# Building Against a Proline-Rich Loop on a YjgF-like Protein

The target is a YjgF-like protein from Agaricomycetes, and the patch of interest is made of loops. On one side lie Y5, P7, P11, P12, L13 and P14, a run of prolines with a tyrosine and a leucine. On the other lie K36, D37, F38 and K39, with F113 nearby. The chemical problem is that greasy and charged groups sit almost side by side. Prolines have no backbone NH to offer, so much of this surface can only be covered, while D37 and the lysines call for charge or polarity.

The binder is a 65-residue helical minibinder. Both sequences are numbered from the first residue shown.

Target sequence: MQPVYTPDAVPPLPVFSQAATSDGHVYVSGNIGCTKDFKLVEGGIQAETRAALENLQIVLAAAGSGLEHIVKANIYMLNMEKEFQLMNEVYAKFFASDKMPARTCVGVAYLPFGAAVEIECIAEIPK

Starting binder sequence: RFIEAMKKAIEELKKSEDERLRLVGESAESIMERYGEENTAEYILHLLKVNPKVYKIFKKIYDSV

Co-folded model of the target and the binder:
């Protein structure tokens, strides 16, 4: 197992890495839609979804992967009941319709800084 | 000089009453311990451009060195 670090992404805290690679796969820590100084982007659920996916892409790229290589995504939402479709509208634009990853999406009681969404993923590292 | 000011700034950030600044300090310390001072300097230099509170803290310390 090798930890992933890039100065281009939201920095890790002491208790986790931005991602870890093992056996041809990269396991990316959950990302909220924030800046590198942990400020949530403005604009609500759709802006936060876009930023979270962009943050994931930066970490994936550092591992030699990309959004197109995601096998499984997990999505955690603060207000899933009301915001699920708005999130999906943005999320779907990041993937080719014939290569959508496996996905779990659930509602949660709280996310860091009251974020509306957090996304983690597992991806293949292409040869 | 920059590195010494950086290390002092990290300690000040970790003590901040602002939660975001505390996380910045903890992250910077973790980067320094795990990935070295050059990577830490790159993170801090980015923050000086985008975060006025970090800039103010760093500048005060840097000017006093």
């Amino acid at each position: 197992m090798q930890p992933v670090y890039t100065p281009d992404a939201v920095p890790p805290l002491p208790v986790f890495s931005q991602a870890a690679t093992s056996d041809g796969h990269v396991y990316v820590s959950g990302n909220i839609g924030c800046t590198k100084d942990f400020k949530l982007v403005e604009g609500g659920i759709q802006a936060e979804t876009r930023a979270a996916l962009e943050n994931l892409q930066i970490v994936l790229a550092a591992a030699g992967s990309g959004l197109e290589h995601i096998v499984k995504a997990n999505i955690y939402m603060l207000n899933m009941e009301k915001e699920f479709q708005l999130m999906n509208e943005v999320y779907a634009k990041f993937f080719a319709s014939d290569k959508m990853p496996a996905r779990t999406c659930v509602g949660v009681a709280y996310l860091p800084f009251g974020a509306a969404v957090e996304i983690e993923c597992i991806a293949e590292i292409p040869k | 000089r920059f590195i010494e000011a950086m290390k002092k700034a990290i300690e000040e950030l970790k003590k901040s009453e602002d939660e975001r600044l505390r996380l910045v300090g903890e992250s910077a310390e973790s980067i320094m311990e795990r990935y070295g001072e050059e990577n830490t300097a790159e993170y801090i230099l980015h923050l000086l451009k985008v975060n006025p509170k970090v800039y103010k803290i760093f500048k005060k310390i840097y000017d006093s060195v």

In the starting model, binder helix 2 does most of the work. L23 and V24 cover F38, R20 pairs with D37, and R34 reaches F16 and S17. Helix 3 adds Y43 and L47 around K36 and D37. Swaps were tried one step at a time, each on the best design so far, the current lead. Structures and outcomes alike are computed: every change in binding here is a prediction, and none was measured.

## 1. S to V at position 27

Binder S27 sits mid-helix 2, facing the prolines. It packed against target P11 and made a hydrogen bond to the backbone of P12. Valine cannot make that bond, but it offers more greasy surface.

Variant S27V is annotated as affinity-enhancing, by prediction, and it became the current lead. V27 touched P11, L13 and F38. Elsewhere, R34 gained a hydrogen bond to the backbone of P14, while E19 and R20 lost contact with F113. The likely reason is that a nonpolar side chain suits this nonpolar pocket better than a lone hydroxyl.

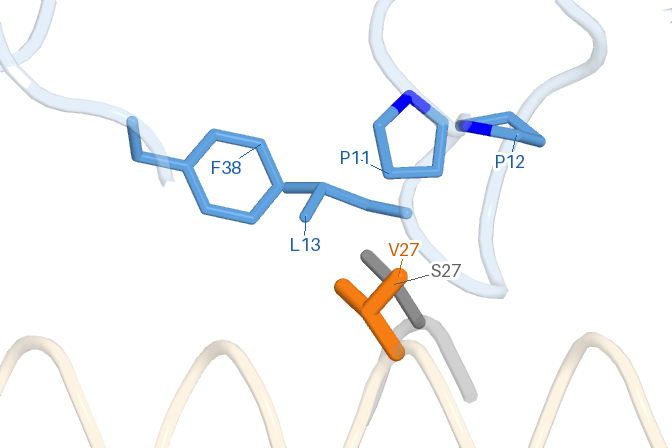
S27V in close-up, with the old side chain in gray, the new one in orange and target residues P11, P12, L13 and F38 in blue. These views use one predicted model apiece and draw its polar contacts as dashes; the text counts only contacts that most of the models share.

## 2. I to H at position 31

One turn further along helix 2, binder I31 packed on target Y5. Histidine is also flat enough to lie against a tyrosine, and it can form hydrogen bonds.

The I31H substitution was predicted to reduce affinity for the target, and by a wide margin, so the lead stayed as it was. H31 did pack on Y5 and hydrogen-bond to it, and Y35 picked up P12, but V27 lost L13. The new bond may not have repaid the cost of putting a polar ring where a greasy side chain had been.

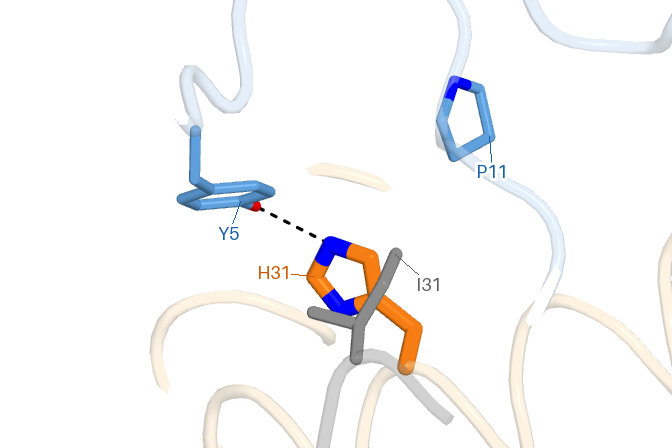
I31H in close-up, beside target residues Y5 and P11.

## 3. R to I at position 34, E to H at position 42

Binder R34, near the end of helix 2, was the lead's busiest hydrogen bonder, reaching the backbones of L13, P14 and F16 as well as S17. E42, on helix 3, packed on P7. This step made R34 greasy and replaced the acid at 42 with histidine.

The pair was predicted to bind much more loosely than the current lead, and was dropped. The model gave no trustworthy placement for either new side chain, so there are no new contacts to read. Isoleucine cannot form R34's hydrogen bonds, which probably hurt, though E42H may share the blame.

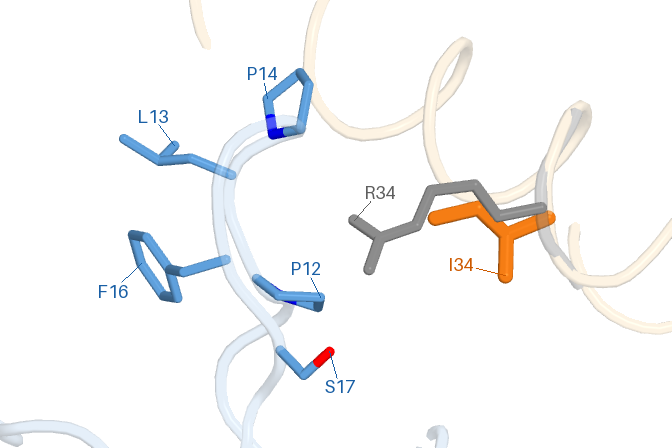
R34I laid onto the earlier design's pose, with target residues P12, L13, P14, F16 and S17.

## 4. L to I at 23, Y to N at 35, E to Q at 42, N to S at 51

Four binder positions changed together. L23 packed on L13, F38 and F113; Y35 packed on Y5; E42 packed on P7; and N51, in the loop after helix 3, hydrogen-bonded to D37.

This combination is annotated as strongly affinity-lowering, again by prediction, and the lead was kept. None of the four new side chains could be placed with confidence. Replacing aromatic Y35 with small, polar asparagine is a plausible cause, but nothing here separates it from the other three.

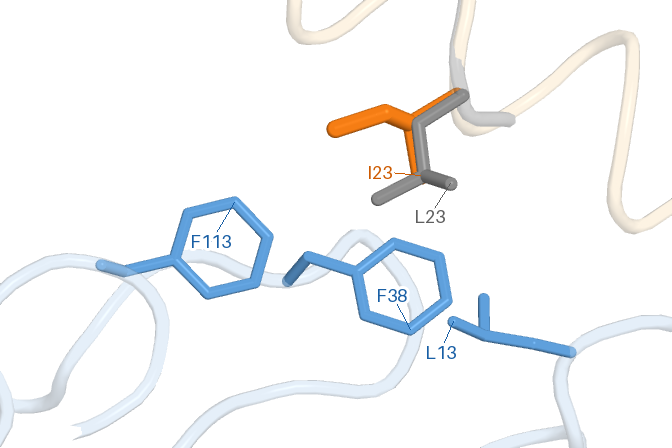
L23I laid onto the earlier design's pose, with target residues L13, F38 and F113.

## 5. R to S at position 34

This step returned to R34 alone, with its hydrogen bonds to S17 and to the backbones of L13, P14 and F16. Serine is polar too, but much shorter and uncharged.

The R34S substitution was predicted to reduce affinity greatly, and the lead held. S34 made no lasting contact with the target, and V27 lost L13. Serine is probably too short to replace what arginine reached.

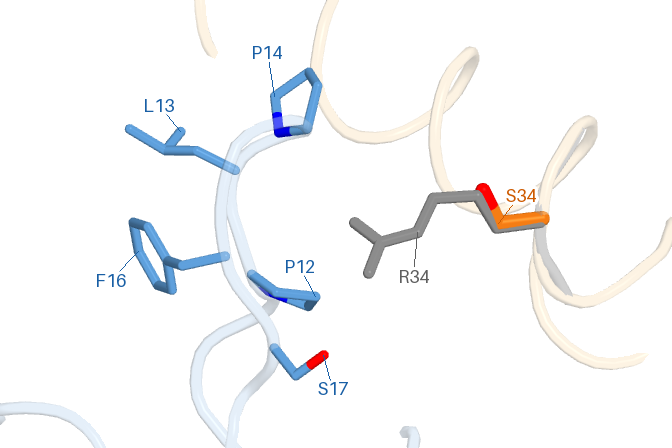
R34S in close-up, with target residues P12, L13, P14, F16 and S17.

## 6. R to I at 20, V to F at 24, E to R at 42, L to F at 47

Three of these binder residues surround target D37. R20 formed a salt bridge with it, hydrogen-bonded to its backbone and packed along F38 and K39. V24 packed on D37 and F38, and L47 packed on D37. E42 again sat on P7.

Set against the current lead, this variant was predicted to be far looser, and it was not carried forward. None of the new side chains had a reliable pose. Losing the positive charge opposite D37 is a likely contributor, but four swaps at once leave the share of each unknown.

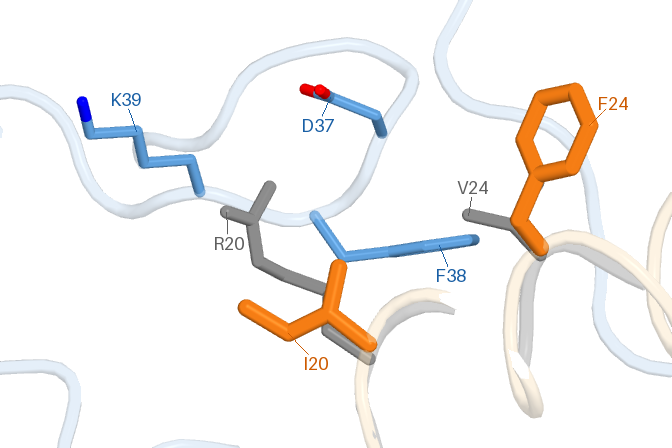
R20I and V24F laid onto the earlier design's pose, with target residues D37, F38 and K39.

## 7. L to V at 23, V to I at 24, E to L at 26, S to H at 30

All four swaps fall on binder helix 2. L23 packed on L13, F38 and F113, and V24 on D37 and F38. E26 had no lasting contact, and S30 packed on P14.

The combination is annotated as affinity-enhancing, as a prediction, and became the current lead. V23 kept F38 and F113 but gave up L13, which L26 now covered. I24 held D37 and F38, and H30 spread over P12, L13 and P14. V27 added P12 and E19 regained F113, while R34 lost its hydrogen bonds to the backbones of L13, P14 and F16. Broader coverage of the proline and leucine stretch probably helped, though no single swap can claim the gain.

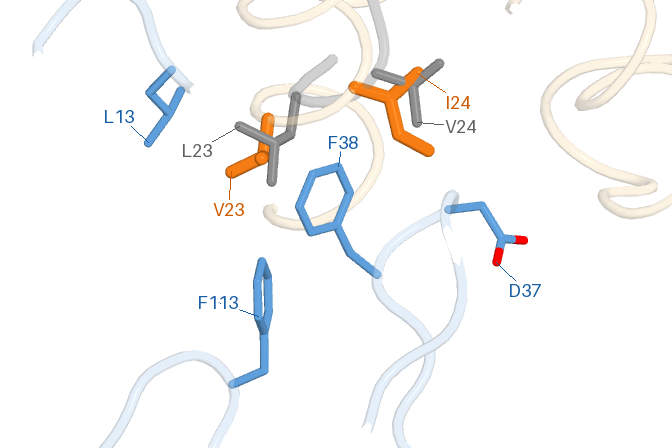
L23V and V24I in close-up, with target residues L13, D37, F38 and F113.

## 8. N to Y at position 39, N to D at position 51

At the start of helix 3, binder N39 only grazed target Y5 and P7. N51 hydrogen-bonded to D37. The step brought in an aromatic ring at 39 and an acid at 51, next to the target's own acid.

Together, N39Y and N51D were predicted to enhance affinity for the target, and they moved into the lead. Y39 packed firmly on Y5 and P7. D51 stayed against D37 despite the like charges, and R20 showed its salt bridge and backbone hydrogen bond to D37. An aromatic ring suits a tyrosine and a proline, so Y39 is the easier half to explain. Whether D51 helped or was merely tolerated can't be told.

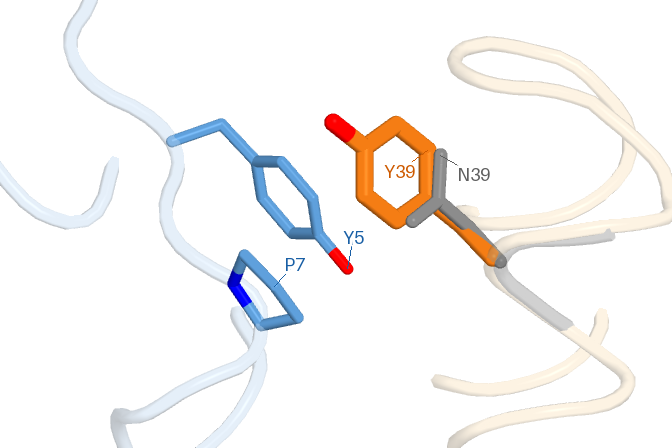
N39Y in close-up, with target residues Y5 and P7.

## 9. R to K at position 20, Y to H at position 43

Binder R20 held D37 through a salt bridge and a backbone hydrogen bond, and packed on F38 and K39. Y43, on helix 3, packed on P11 and K36 and hydrogen-bonded to the backbone of K36. Lysine keeps the charge at 20, and histidine keeps a ring at 43.

The double variant was predicted to be much looser than the current lead, which stayed in place. Neither new side chain could be placed with confidence. Lysine has fewer hydrogen-bonding groups than arginine, so charge alone may not be enough at 20, but the change at 43 could equally be responsible.

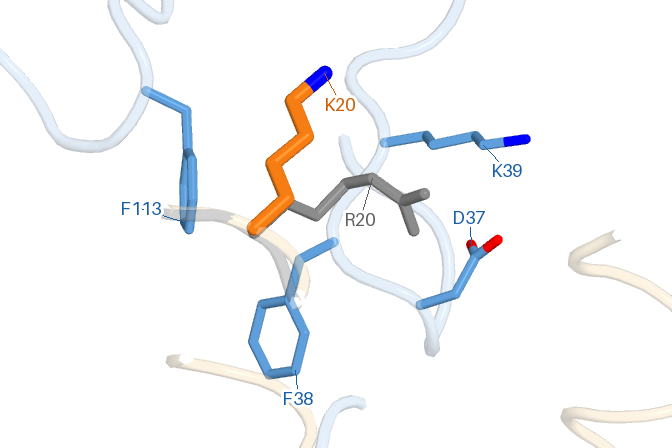
R20K laid onto the earlier design's pose, with target residues D37, F38, K39 and F113.

## 10. R to Q at 20, V to L at 23, Y to D at 39, V to S at 50

Here binder R20 lost its charge, V23 went back to the original leucine, Y39 became an acid, and V50, which made only slight contact with D37 and K39, became serine. Before the change, V23 packed on F38 and F113, and Y39 on Y5 and P7.

This set is annotated, by prediction, as strongly affinity-lowering, and the lead was unchanged. Q20 kept F38 and K39 but lost the salt bridge to D37. L23 regained L13, D39 kept only Y5, and S50 touched nothing steadily. L26, V27 and I31 each lost a contact as well. The missing salt bridge is a likely factor among several.

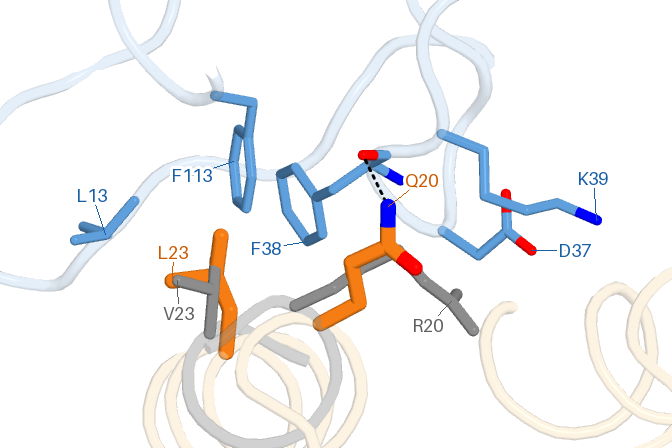
R20Q and V23L in close-up, with target residues L13, D37, F38, K39 and F113.

## 11. I to M at position 24, E to W at position 42

Binder I24 packed on D37 and F38, while E42 now only brushed P7. Methionine is a flexible greasy swap, and tryptophan a very large aromatic one.

The I24M and E42W pair was predicted to reduce affinity, plainly but less drastically than most setbacks so far, and it was left behind. M24 kept both contacts and W42 packed on P7. R20, however, no longer packed on D37, and I31 lost P11. Those losses may outweigh the extra surface at 42.

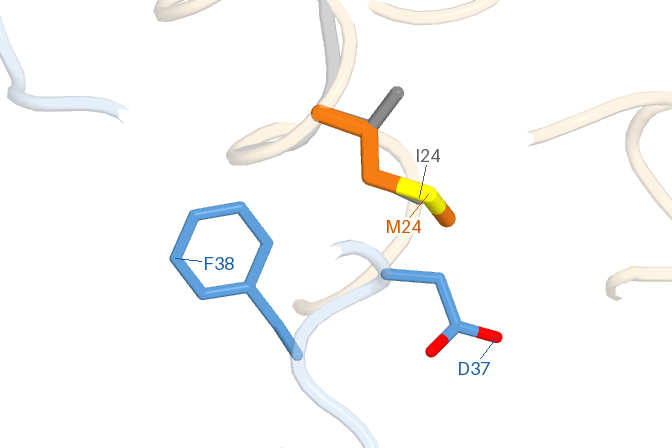
I24M in close-up, with target residues D37 and F38.

## 12. L to I at 26, Y to R at 43, L to F at 47, D to N at 51

Binder L26 packed on L13, Y43 held P11 and K36, L47 packed on D37, and D51 sat beside D37. The last swap restored the original asparagine.

The four-way variant was predicted to be far looser than the current lead, and it was set aside. No new side chain had a dependable pose. Arginine at 43 would bring positive charge towards K36, a plausible source of repulsion, but the effect was not isolated.

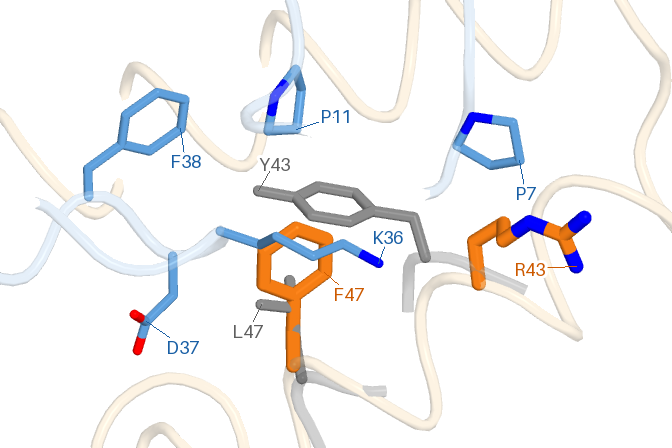
Y43R and L47F in close-up, with target residues P7, P11, K36, D37 and F38.

## 13. R to L at 20, Y to L at 39, E to R at 42, D to E at 51

Binder R20 and Y39 both became leucine, giving up the salt bridge to D37 and the aromatic packing on Y5 and P7. E42, grazing P7, switched charge, and D51 grew longer while staying acidic.

The result is annotated as heavily affinity-lowering, a prediction like the rest, and the lead remained. Again the new side chains had no reliable placement. Leucine cannot answer D37's charge, which probably matters, alongside whatever the other swaps did.

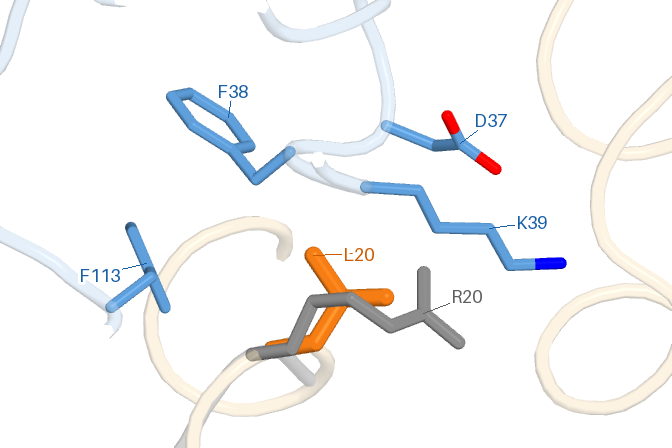
R20L laid onto the earlier design's pose, with target residues D37, F38, K39 and F113.

## 14. V to F at position 23, L to E at position 47

Binder V23 packed on F38 and F113, and L47 on D37. Phenylalanine adds bulk and aromaticity at 23, while glutamate puts an acid at 47.

The V23F and L47E pair was predicted to reduce affinity sharply, and the lead stood. Neither side chain was placed with confidence. A negative charge at 47 would probably be repelled by D37, though the bulk at 23 may also have hurt.

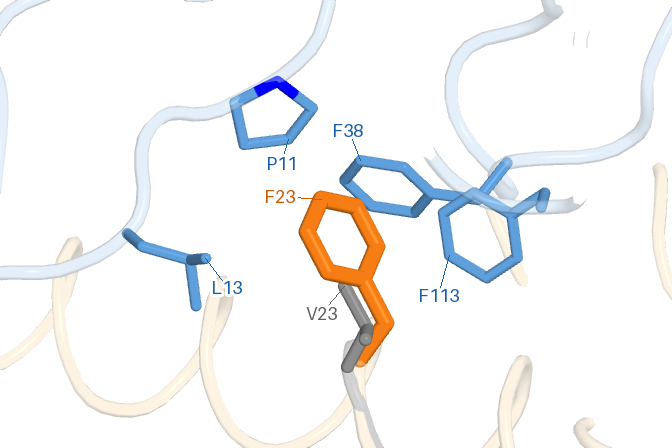
V23F laid onto the earlier design's pose, with target residues P11, L13, F38 and F113.

## 15. V to A at position 23, L to Y at position 26

This step trimmed binder V23, which packed on F38 and F113, and enlarged L26, which packed on L13.

The double variant was predicted to be much looser than the current lead, and was discarded. A23 still touched F38 and F113, but Y26 only skimmed P14 and gave up L13. H30 also lost L13, and I31 lost P11. The weaker cover over L13 is the likeliest explanation.

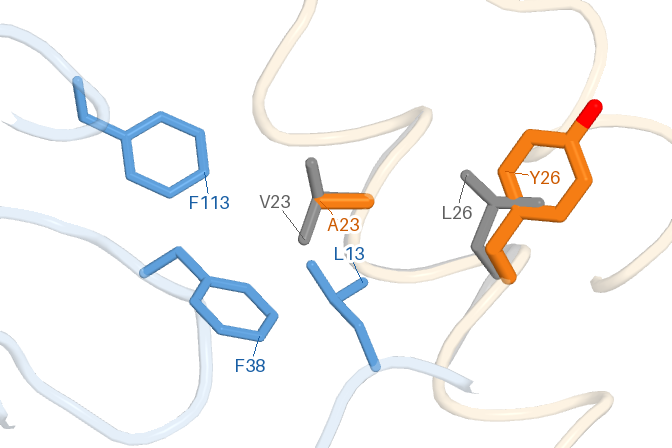
V23A and L26Y in close-up, with target residues L13, F38 and F113.

## 16. L to H at position 47

Binder L47, on helix 3, packed on target D37. Histidine is polar and might be expected to get along with an acid.

Variant L47H is annotated as strongly affinity-lowering in the predictions, and the lead was kept. H47 had no trustworthy pose, so the contacts don't explain the drop. One possibility is that this spot needs a greasy side chain.

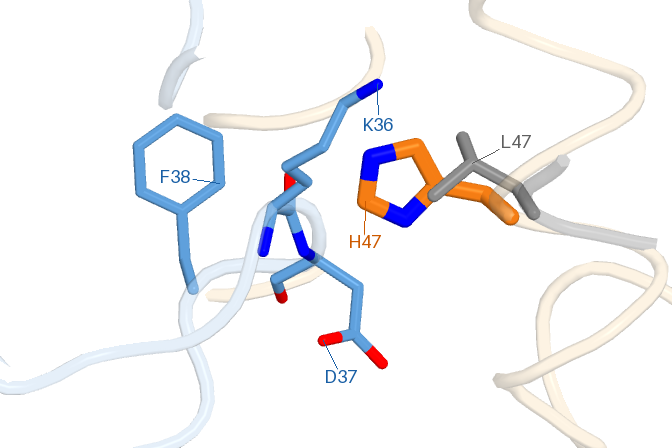
L47H laid onto the earlier design's pose, with target residues K36, D37 and F38.

## 17. E to M at position 42

Binder E42 skimmed P7. Methionine is similar in length, but uncharged and greasy.

The E42M substitution was predicted to be neutral with respect to affinity for the target, so the lead did not change. M42 did pack on P7, and the contacts don't show why that brought no gain.

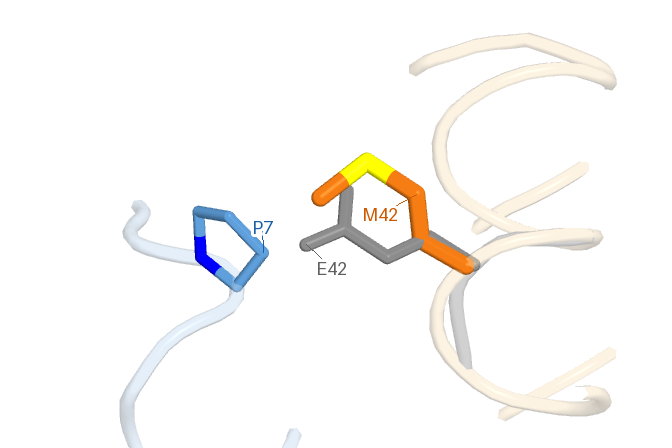
E42M in close-up, with target residue P7.

## The design that came out ahead

The overall best is the lead from step 8, predicted to bind far better than the starting design. It carries S27V, L23V, V24I, E26L, S30H, N39Y and N51D.

Final binder sequence: RFIEAMKKAIEELKKSEDERLRVIGLVAEHIMERYGEEYTAEYILHLLKVDPKVYKIFKKIYDSV

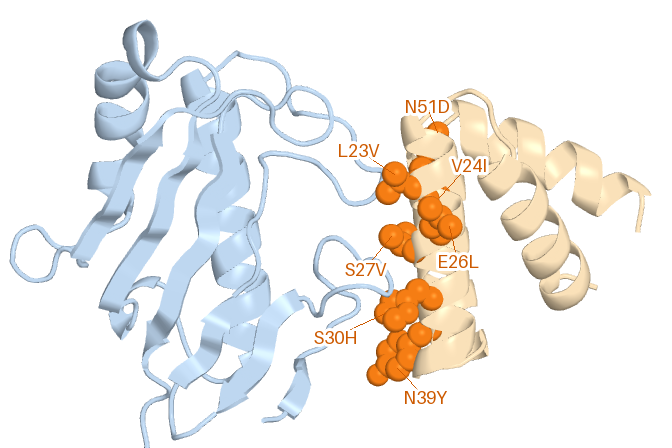
The whole final complex, with the target in pale blue, the binder in pale orange and the side chains that differ from the start as orange spheres.

## What this target wants from a binder

The predictions favor a greasy strip along helix 2. Position 27 is the clearest case: valine alone beat serine against P11, L13 and F38. Position 31 wants to stay nonpolar, since histidine alone cost a great deal even with a new hydrogen bond to Y5. Valine at 23, isoleucine at 24, leucine at 26 and histidine at 30 arrived together, so they are best treated as a set covering F38, F113 and the P12 to P14 stretch.

Facing D37, the predictions favor arginine at 20. Isoleucine, lysine, glutamine and leucine all appeared there in far worse designs, though always with other swaps. Leucine at 47 is on firmer ground, because histidine alone was heavily penalized. An acid at 51 is compatible with a good design, but its own effect is unknown.

Towards Y5 and P7, an aromatic residue at 39 looks favorable, and Y35 and Y43 are worth keeping, with the caution that none of the three was tested alone. Position 42 appears to have some freedom, as methionine matched glutamate. R34 needs care: losing it was costly in the early lead, yet its backbone hydrogen bonds had faded from the later, better one.

What to avoid, then, is polarity in the greasy strip, the loss of arginine opposite D37, and the assumption that one new contact must pay for itself.